The target is a lipoprotein from the bacterium Variovorax, possibly a single domain of it.

Target sequence: MSFRLKICACAIALVSASGCVYYPTAINAETFETIVEGRYDPSKQALLADCMFDGWDTVMNYAAFSQARLVKRASGYRLDAISLTNKLLTADLRDDGVITIARMKARSMSTTLGPEIAAAMTCLNRYDVTYKQVGTP

The site spans a helix bearing target residues D50, F53, D54 and D57, a strand running from Q67 to K72, and loops that contribute M60, Y62, F65, L84 and T85. The binder is a 71-residue minibinder with three helices.

Starting sequence: GRRFSPEEARAMRAEIQTYLDAYEAGLIPPNPENANSYEEYRELYQILRRGGTTADVLALKAKHRDARRYQ

In silico complex, binder last:
Amino acid sequence: MSFRLKICACAIALVSASGCVYYPTAINAETFETIVEGRYDPSKQALLADCMFDGWDTVMNYAAFSQARLVKRASGYRLDAISLTNKLLTADLRDDGVITIARMKARSMSTTLGPEIAAAMTCLNRYDVTYKQVGTP
Amino acid sequence: GRRFSPEEARAMRAEIQTYLDAYEAGLIPPNPENANSYEEYRELYQILRRGGTTADVLALKAKHRDARRYQ
């Protein structure tokens, strides 16, 4: 008999049953669309990442009480704008100087990311990133 | 900063409450990112409950800013 086994079974079931409500949405072609592709000077990666982090973290948008997250990854940085558990925007800044920005696919006209996108563009322009806008919301 | 309207504050608190309840019940994985979000949203709930302003929310976000940088 193991008290640990009984607890593990219950805990696993509870986590599985509730994880879909407040977990960040998986990022893929079905849920996100790329809106910016660009190339930046890799020697300025940390500065660009910090600029975008601060920009997304200070935006005040009623529809999105976004928090910025910056995660160091093996090949670069991942930056997210998140409201509760919903990812609104994500940026990948690769160590080789490639940047992509993707937004959650629009589900309704009430979802606007203009302030967040503008904050990102300010940083791209400040650090002379060569970019183009692709796709539209 | 401006005050949130009663309708805004109620809607935001309702959404936050659902998240806080799920976390406290053990239904959200307790990793550092989720623990930091729980603390920040708990504080946001109280700001909205007491009639706080957008300036109070920005100060809260600044307080938790470094906790959201994962190196």

All structures and binding effects described here are computed predictions, and none has been measured. Each trial applies script-chosen edits to the baseline, the best design up to that point. From here on, residues belong to the binder unless identified as the target's.

Trial 1 makes R69Y and Y70T in the C-terminal tail. R69 forms a salt bridge with target D50 and rests on target F53, while Y70 lies against target R69 and V71. Predicted affinity is higher, and both edits enter the baseline. Y69 hydrogen-bonds to target D50 and covers target F53 and L70, and T70 preserves the backbone hydrogen bonds to target L70 and K72. The wider nonpolar contact at position 69 may be responsible, though neither edit is tested alone.

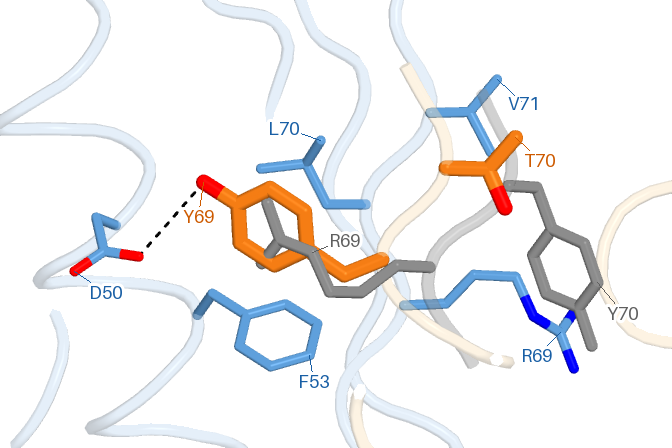
R69Y and Y70T beside target D50, F53, R69, L70 and V71, with old side chains gray, new ones orange and target residues blue. Only one of the repeated predictions is pictured each time, with dashes for its possible hydrogen bonds; some don't hold up in repeat predictions, and the text doesn't count them.

Trial 2 pairs L27A with Y69E. The loop residue L27 touches target S18, and Y69 engages target D50, F53 and L70. The predicted loss is large, and the edits are dropped. The binder cannot be placed reliably, but a glutamate at position 69 would plausibly forfeit aromatic packing and repel target D50.

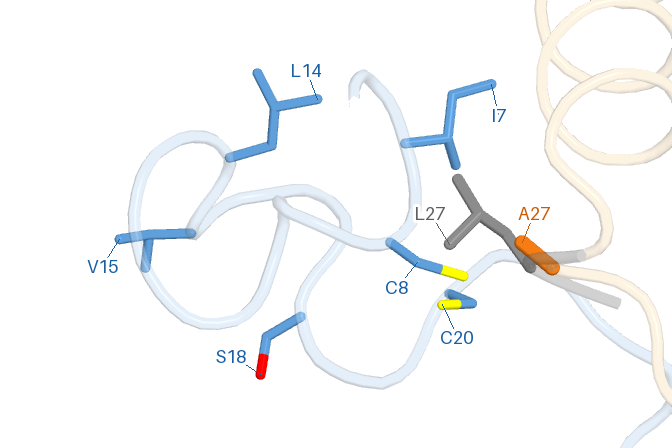
L27A with target L14, V15, S18 and C20.

Trial 3 combines F4K, E33F and V57L. F4, near the N-terminus, has no stable partner; E33 in helix 2 meets target R69, V71 and R73; and V57 in helix 3 touches target M60 and A64. The variant is a far poorer predicted binder. No dependable model of the complex emerges, so losing an acid beside the target's arginines is only one possible cause.

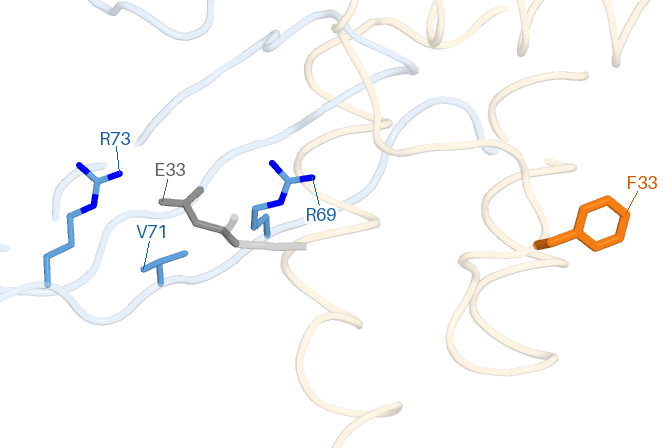
E33F, overlaid on the earlier design's pose, with target R69, V71 and R73.

Trial 4 tries F4A and L58E. F4 lacks a lasting contact, whereas L58 in helix 3 leans on target M60. The modelled interaction gets much weaker. The resulting geometry is uncertain, although pressing a carboxylate against methionine would probably cost hydration and return little.

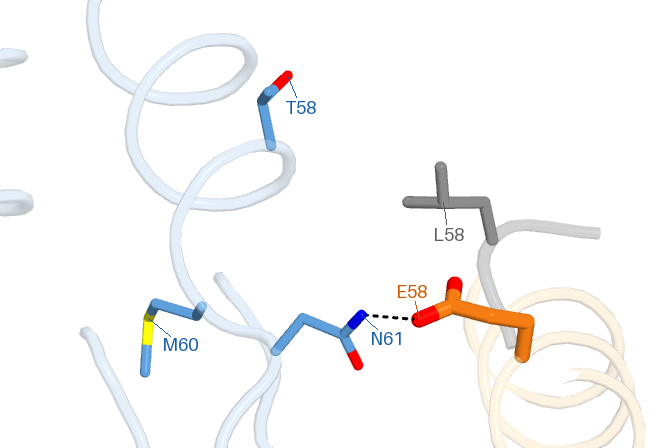
L58E with target T58, M60 and N61.

Trial 5 introduces Y19H and R68F. Y19 in helix 1 covers target L84 and T85. R68 in helix 3 lies along target F53 and Q67, pairs with target D57 and hydrogen-bonds to the strand's backbone. Predicted affinity is far lower, with no well-defined binding mode. Phenylalanine cannot form the salt bridge and histidine offers less nonpolar surface, so either edit could contribute.

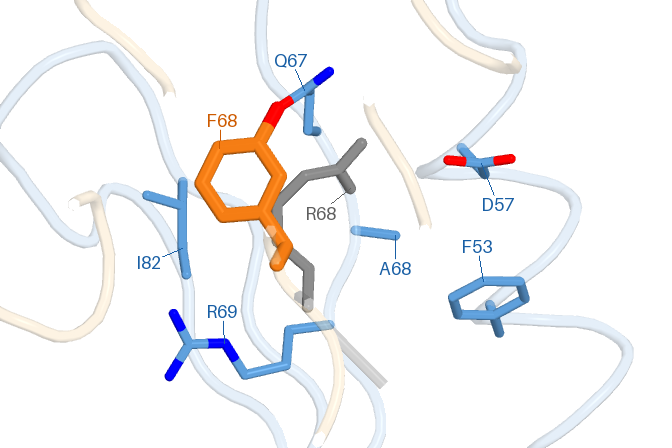
R68F with target F53, D57, Q67 and A68.

Trial 6 makes the single edit Q71D at the terminal residue, which grazes target L70, K72 and Y77. It brings a predicted gain and joins the baseline. D71 keeps the same light contacts, while E33 leaves target V71. The contacts do not explain the gain, though attraction to the positive charge of target K72 might.

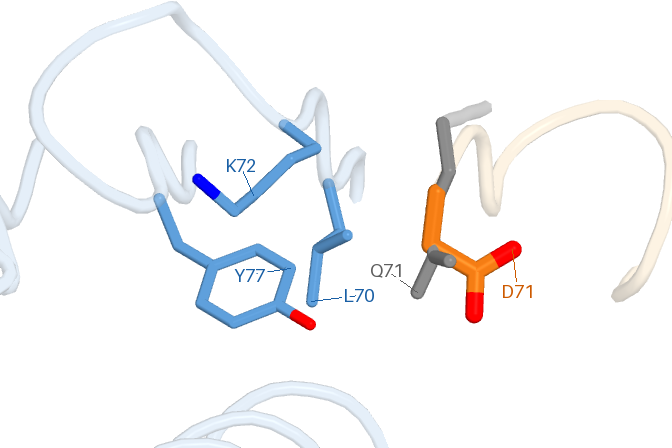
Q71D with target L70, K72 and Y77.

Trial 7 applies E8K, T18M and P32V. In helix 1, E8 brushes target Y62 and T18 has no persistent partner; in helix 2, P32 just reaches target R69. The set is predicted to be severely damaging. The complex becomes ill-defined, and such marginal contacts offer no clear reason why.

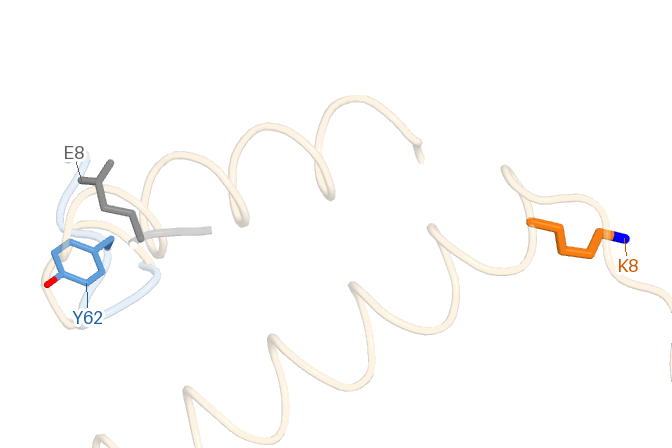
E8K, overlaid on the earlier design's pose, with target Y62.

Trial 8 couples E15R with R65N. E15 in helix 1 skims target Y22, A63, F65 and L84, while R65 in helix 3 bridges target D50 and D54 and rests on target F53. A large predicted loss follows, without a trustworthy placement. A likely factor is that short, neutral asparagine cannot replace the salt bridges to the acidic helix.

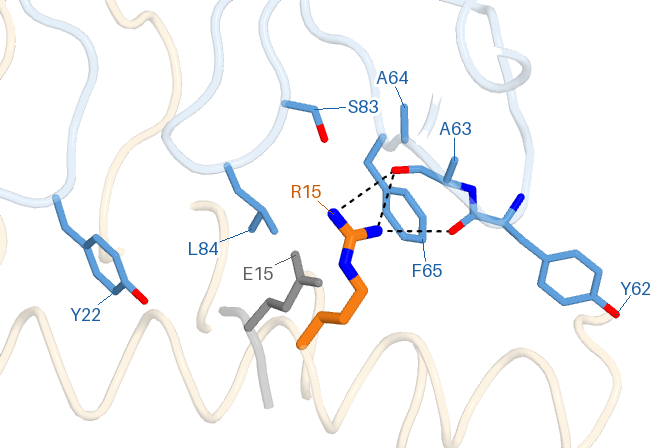
E15R with target Y22, A63, F65 and L84.

Trial 9 makes E15K, P30S and E33D. E15 lightly touches the patch around target F65, the loop residue P30 has no regular contact, and E33 lies against target R69 with a backbone hydrogen bond. The modelled interaction gets stronger, and all three edits are carried forward. K15 now packs against target F65, D33 forms a salt bridge with target R69, and S30 stays unengaged. Lysine's long chain may suit the ring and the shorter acid may meet the arginine better, but their shares cannot be separated.

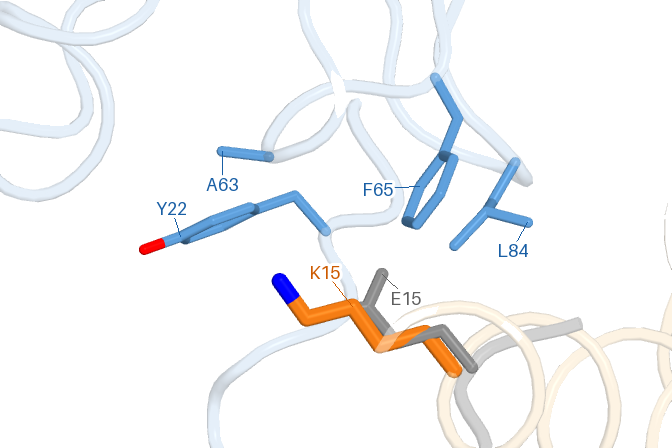
E15K with target Y22, A63, F65 and L84.

Trial 10 replaces two tyrosines through Y19N and Y41L. Y19 sits on target L84 and T85; Y41 in helix 2 contacts target Q67 and L84 and hydrogen-bonds to the backbone of target F65 and L84. Predicted affinity is much lower. N19 retains only target T85, L41 scarcely reaches target L84, and the binder shifts, making new hydrogen bonds but losing the packing of K15 and D33. The tyrosines seem jointly to position the binder around target L84.

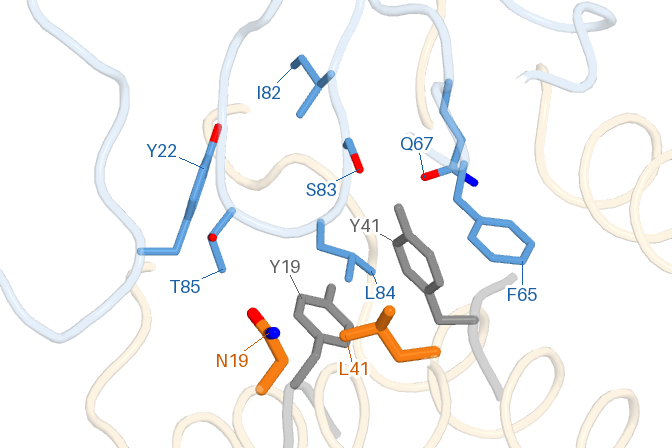
Y19N and Y41L with target F65, Q67, L84 and T85.

Trial 11 tests R2K alone, in the N-terminal loop, where R2 makes glancing contact with target Y62. The result is a poorer predicted binder. K2 touches the same residue just as lightly and L44 gains contact with target F65, which leaves the loss unexplained.

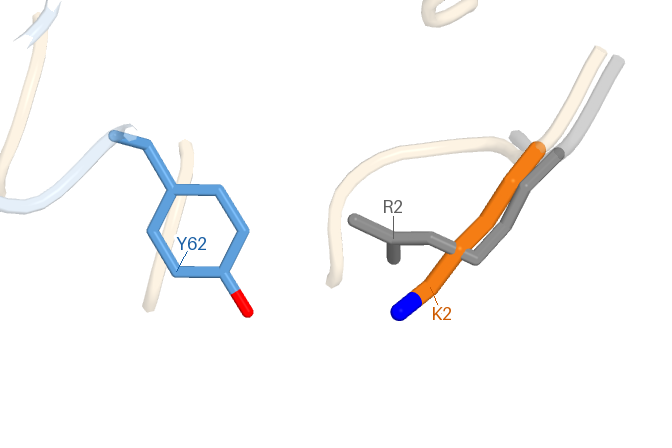
R2K with target Y62.

Trial 12 brings L44F in helix 2 and D66A in helix 3, where neither original residue consistently meets the target. The modelled interaction weakens sharply, and no reliable arrangement is found. Contacts give no explanation, though a bulkier ring might disturb the binder's own packing.

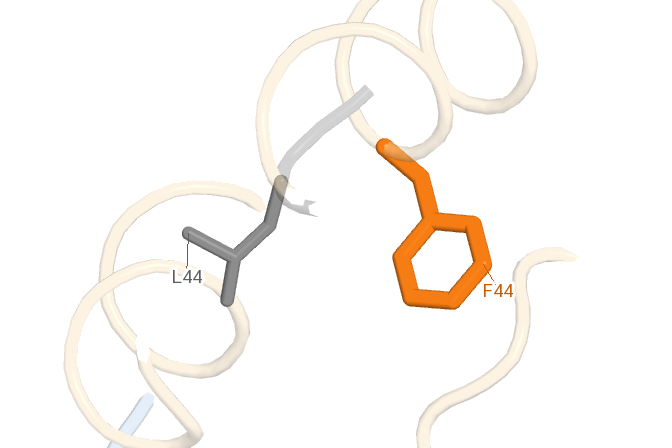
L44F, overlaid on the earlier design's pose, with no target residue near enough to draw.

Trial 13 combines M12L, Y41F and Y69T. M12 in helix 1 nestles against target Y62 and F65, Y41 bonds to the backbone of target F65 and L84, and Y69 covers target D50, F53 and L70. Together the edits are predicted to be highly damaging. The binder's position is unresolved; losing the Y41 hydroxyl, the Y69 ring or methionine's flexibility could each matter.

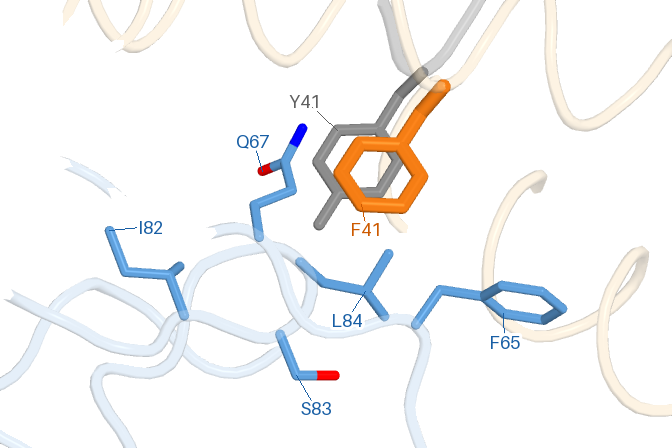
Y41F with target F65, Q67 and L84.

Trial 14 makes R13M in helix 1 and N36Q in helix 2, both at positions without a steady partner. The pair is predicted to be tolerated, with affinity about unchanged, and the baseline stands. Q36 reaches target R69 with a hydrogen bond, which perhaps does little more than replace bonds to water.

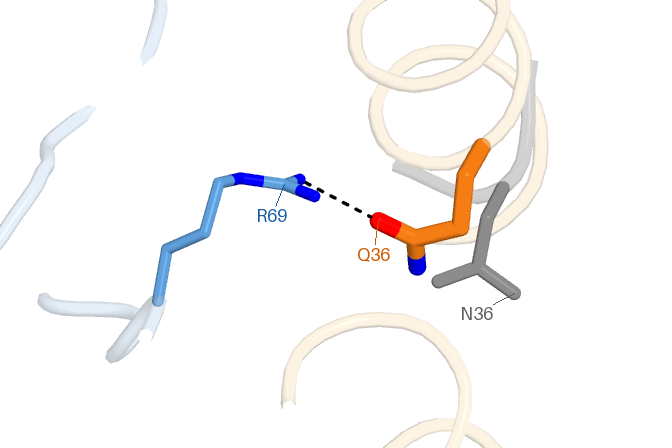
N36Q with target R69.

Trial 15 adds acids through A11E in helix 1 and L27E in the following loop. Neither original residue has a sustained target contact in this baseline. Predicted affinity is lower. The glutamates find no partners, and S37 loses its hydrogen bond to target R69, suggesting an indirect effect.

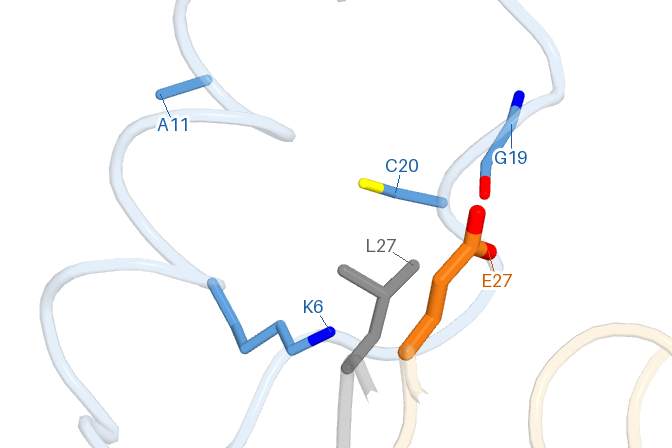
L27E with target K6, A11, G19 and C20.

Trial 16 applies F4W, I28L and T70I, all in loops. F4 brushes target Y62, I28 rests on target T85, and T70 pairs through its backbone with target L70 and K72. The outcome is a predicted loss. W4 has no stable contact, yet L28 adds target Y22, and I70 adds target V71 while keeping the pairing. The contacts do not account for the loss, and they show that extra packing need not help.

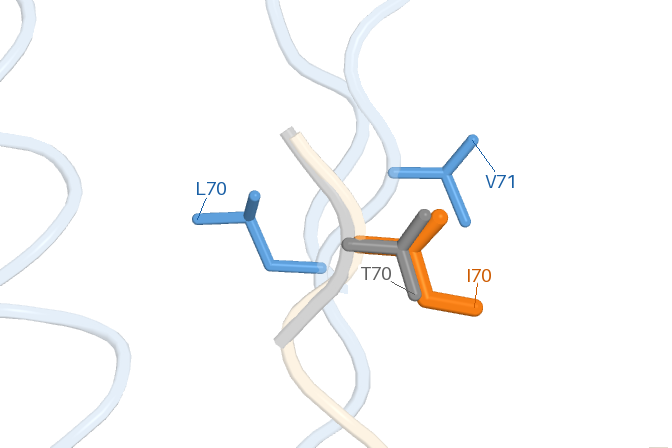
T70I with target L70 and V71.

Trial 17 joins R2K, Y41F and A67L. R2 grazes target Y62, A67 in helix 3 grazes target R69, and Y41 bonds to the backbone of target F65 and L84. Predicted affinity falls steeply. F41 still lies against target Q67 and L84 but lacks the hydrogen bonds; K2 and L67 disengage, and L58 and K61 lose packing. Since R2K alone costs less, the missing hydroxyl is a plausible further cause, although A67L cannot be excluded.

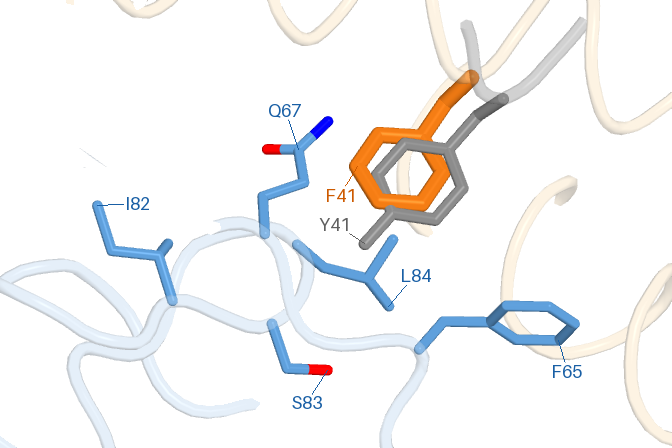
Y41F with target F65, Q67, I82, S83 and L84.

The best design is the baseline reached in trial 9, carrying E15K, P30S, E33D, R69Y, Y70T and Q71D. It is a far better predicted binder than the start, with a confidently modelled interface.

Final sequence: GRRFSPEEARAMRAKIQTYLDAYEAGLIPSNPDNANSYEEYRELYQILRRGGTTADVLALKAKHRDARYTD

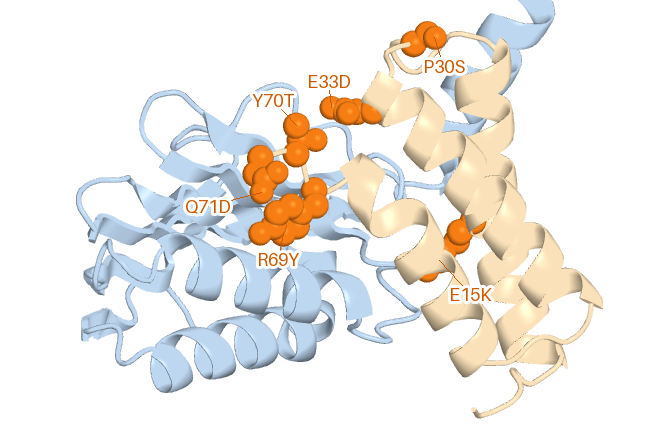
The final complex, with the target pale blue, the binder pale orange and side chains that differ from the start as orange spheres.

For this target, the predictions favor long, basic side chains facing the acidic helix: R65 at target D50 and D54, R68 at target D57, and K61 bonding to nearby backbone. They favor a tail that pairs with the target strand, with an aromatic residue at position 69 over target F53 and L70 and an acid at position 71. Threonine suffices at position 70, where the backbone makes the bonds.

Across the target's loops, the preferred arrangement has tyrosines at positions 19 and 41 around target L84, the latter apparently needing its hydroxyl as well as its ring. M12 and K15 meet target F65, and nonpolar V57 and L58 cover target M60. Polar D33, S37 and E40 complement target Q67 and R69. The predictions argue against acids at positions 58 and 69, removal of the arginines at 65 and 68, and trimming of the interface tyrosines, although each of these warnings rests on edits made in combination.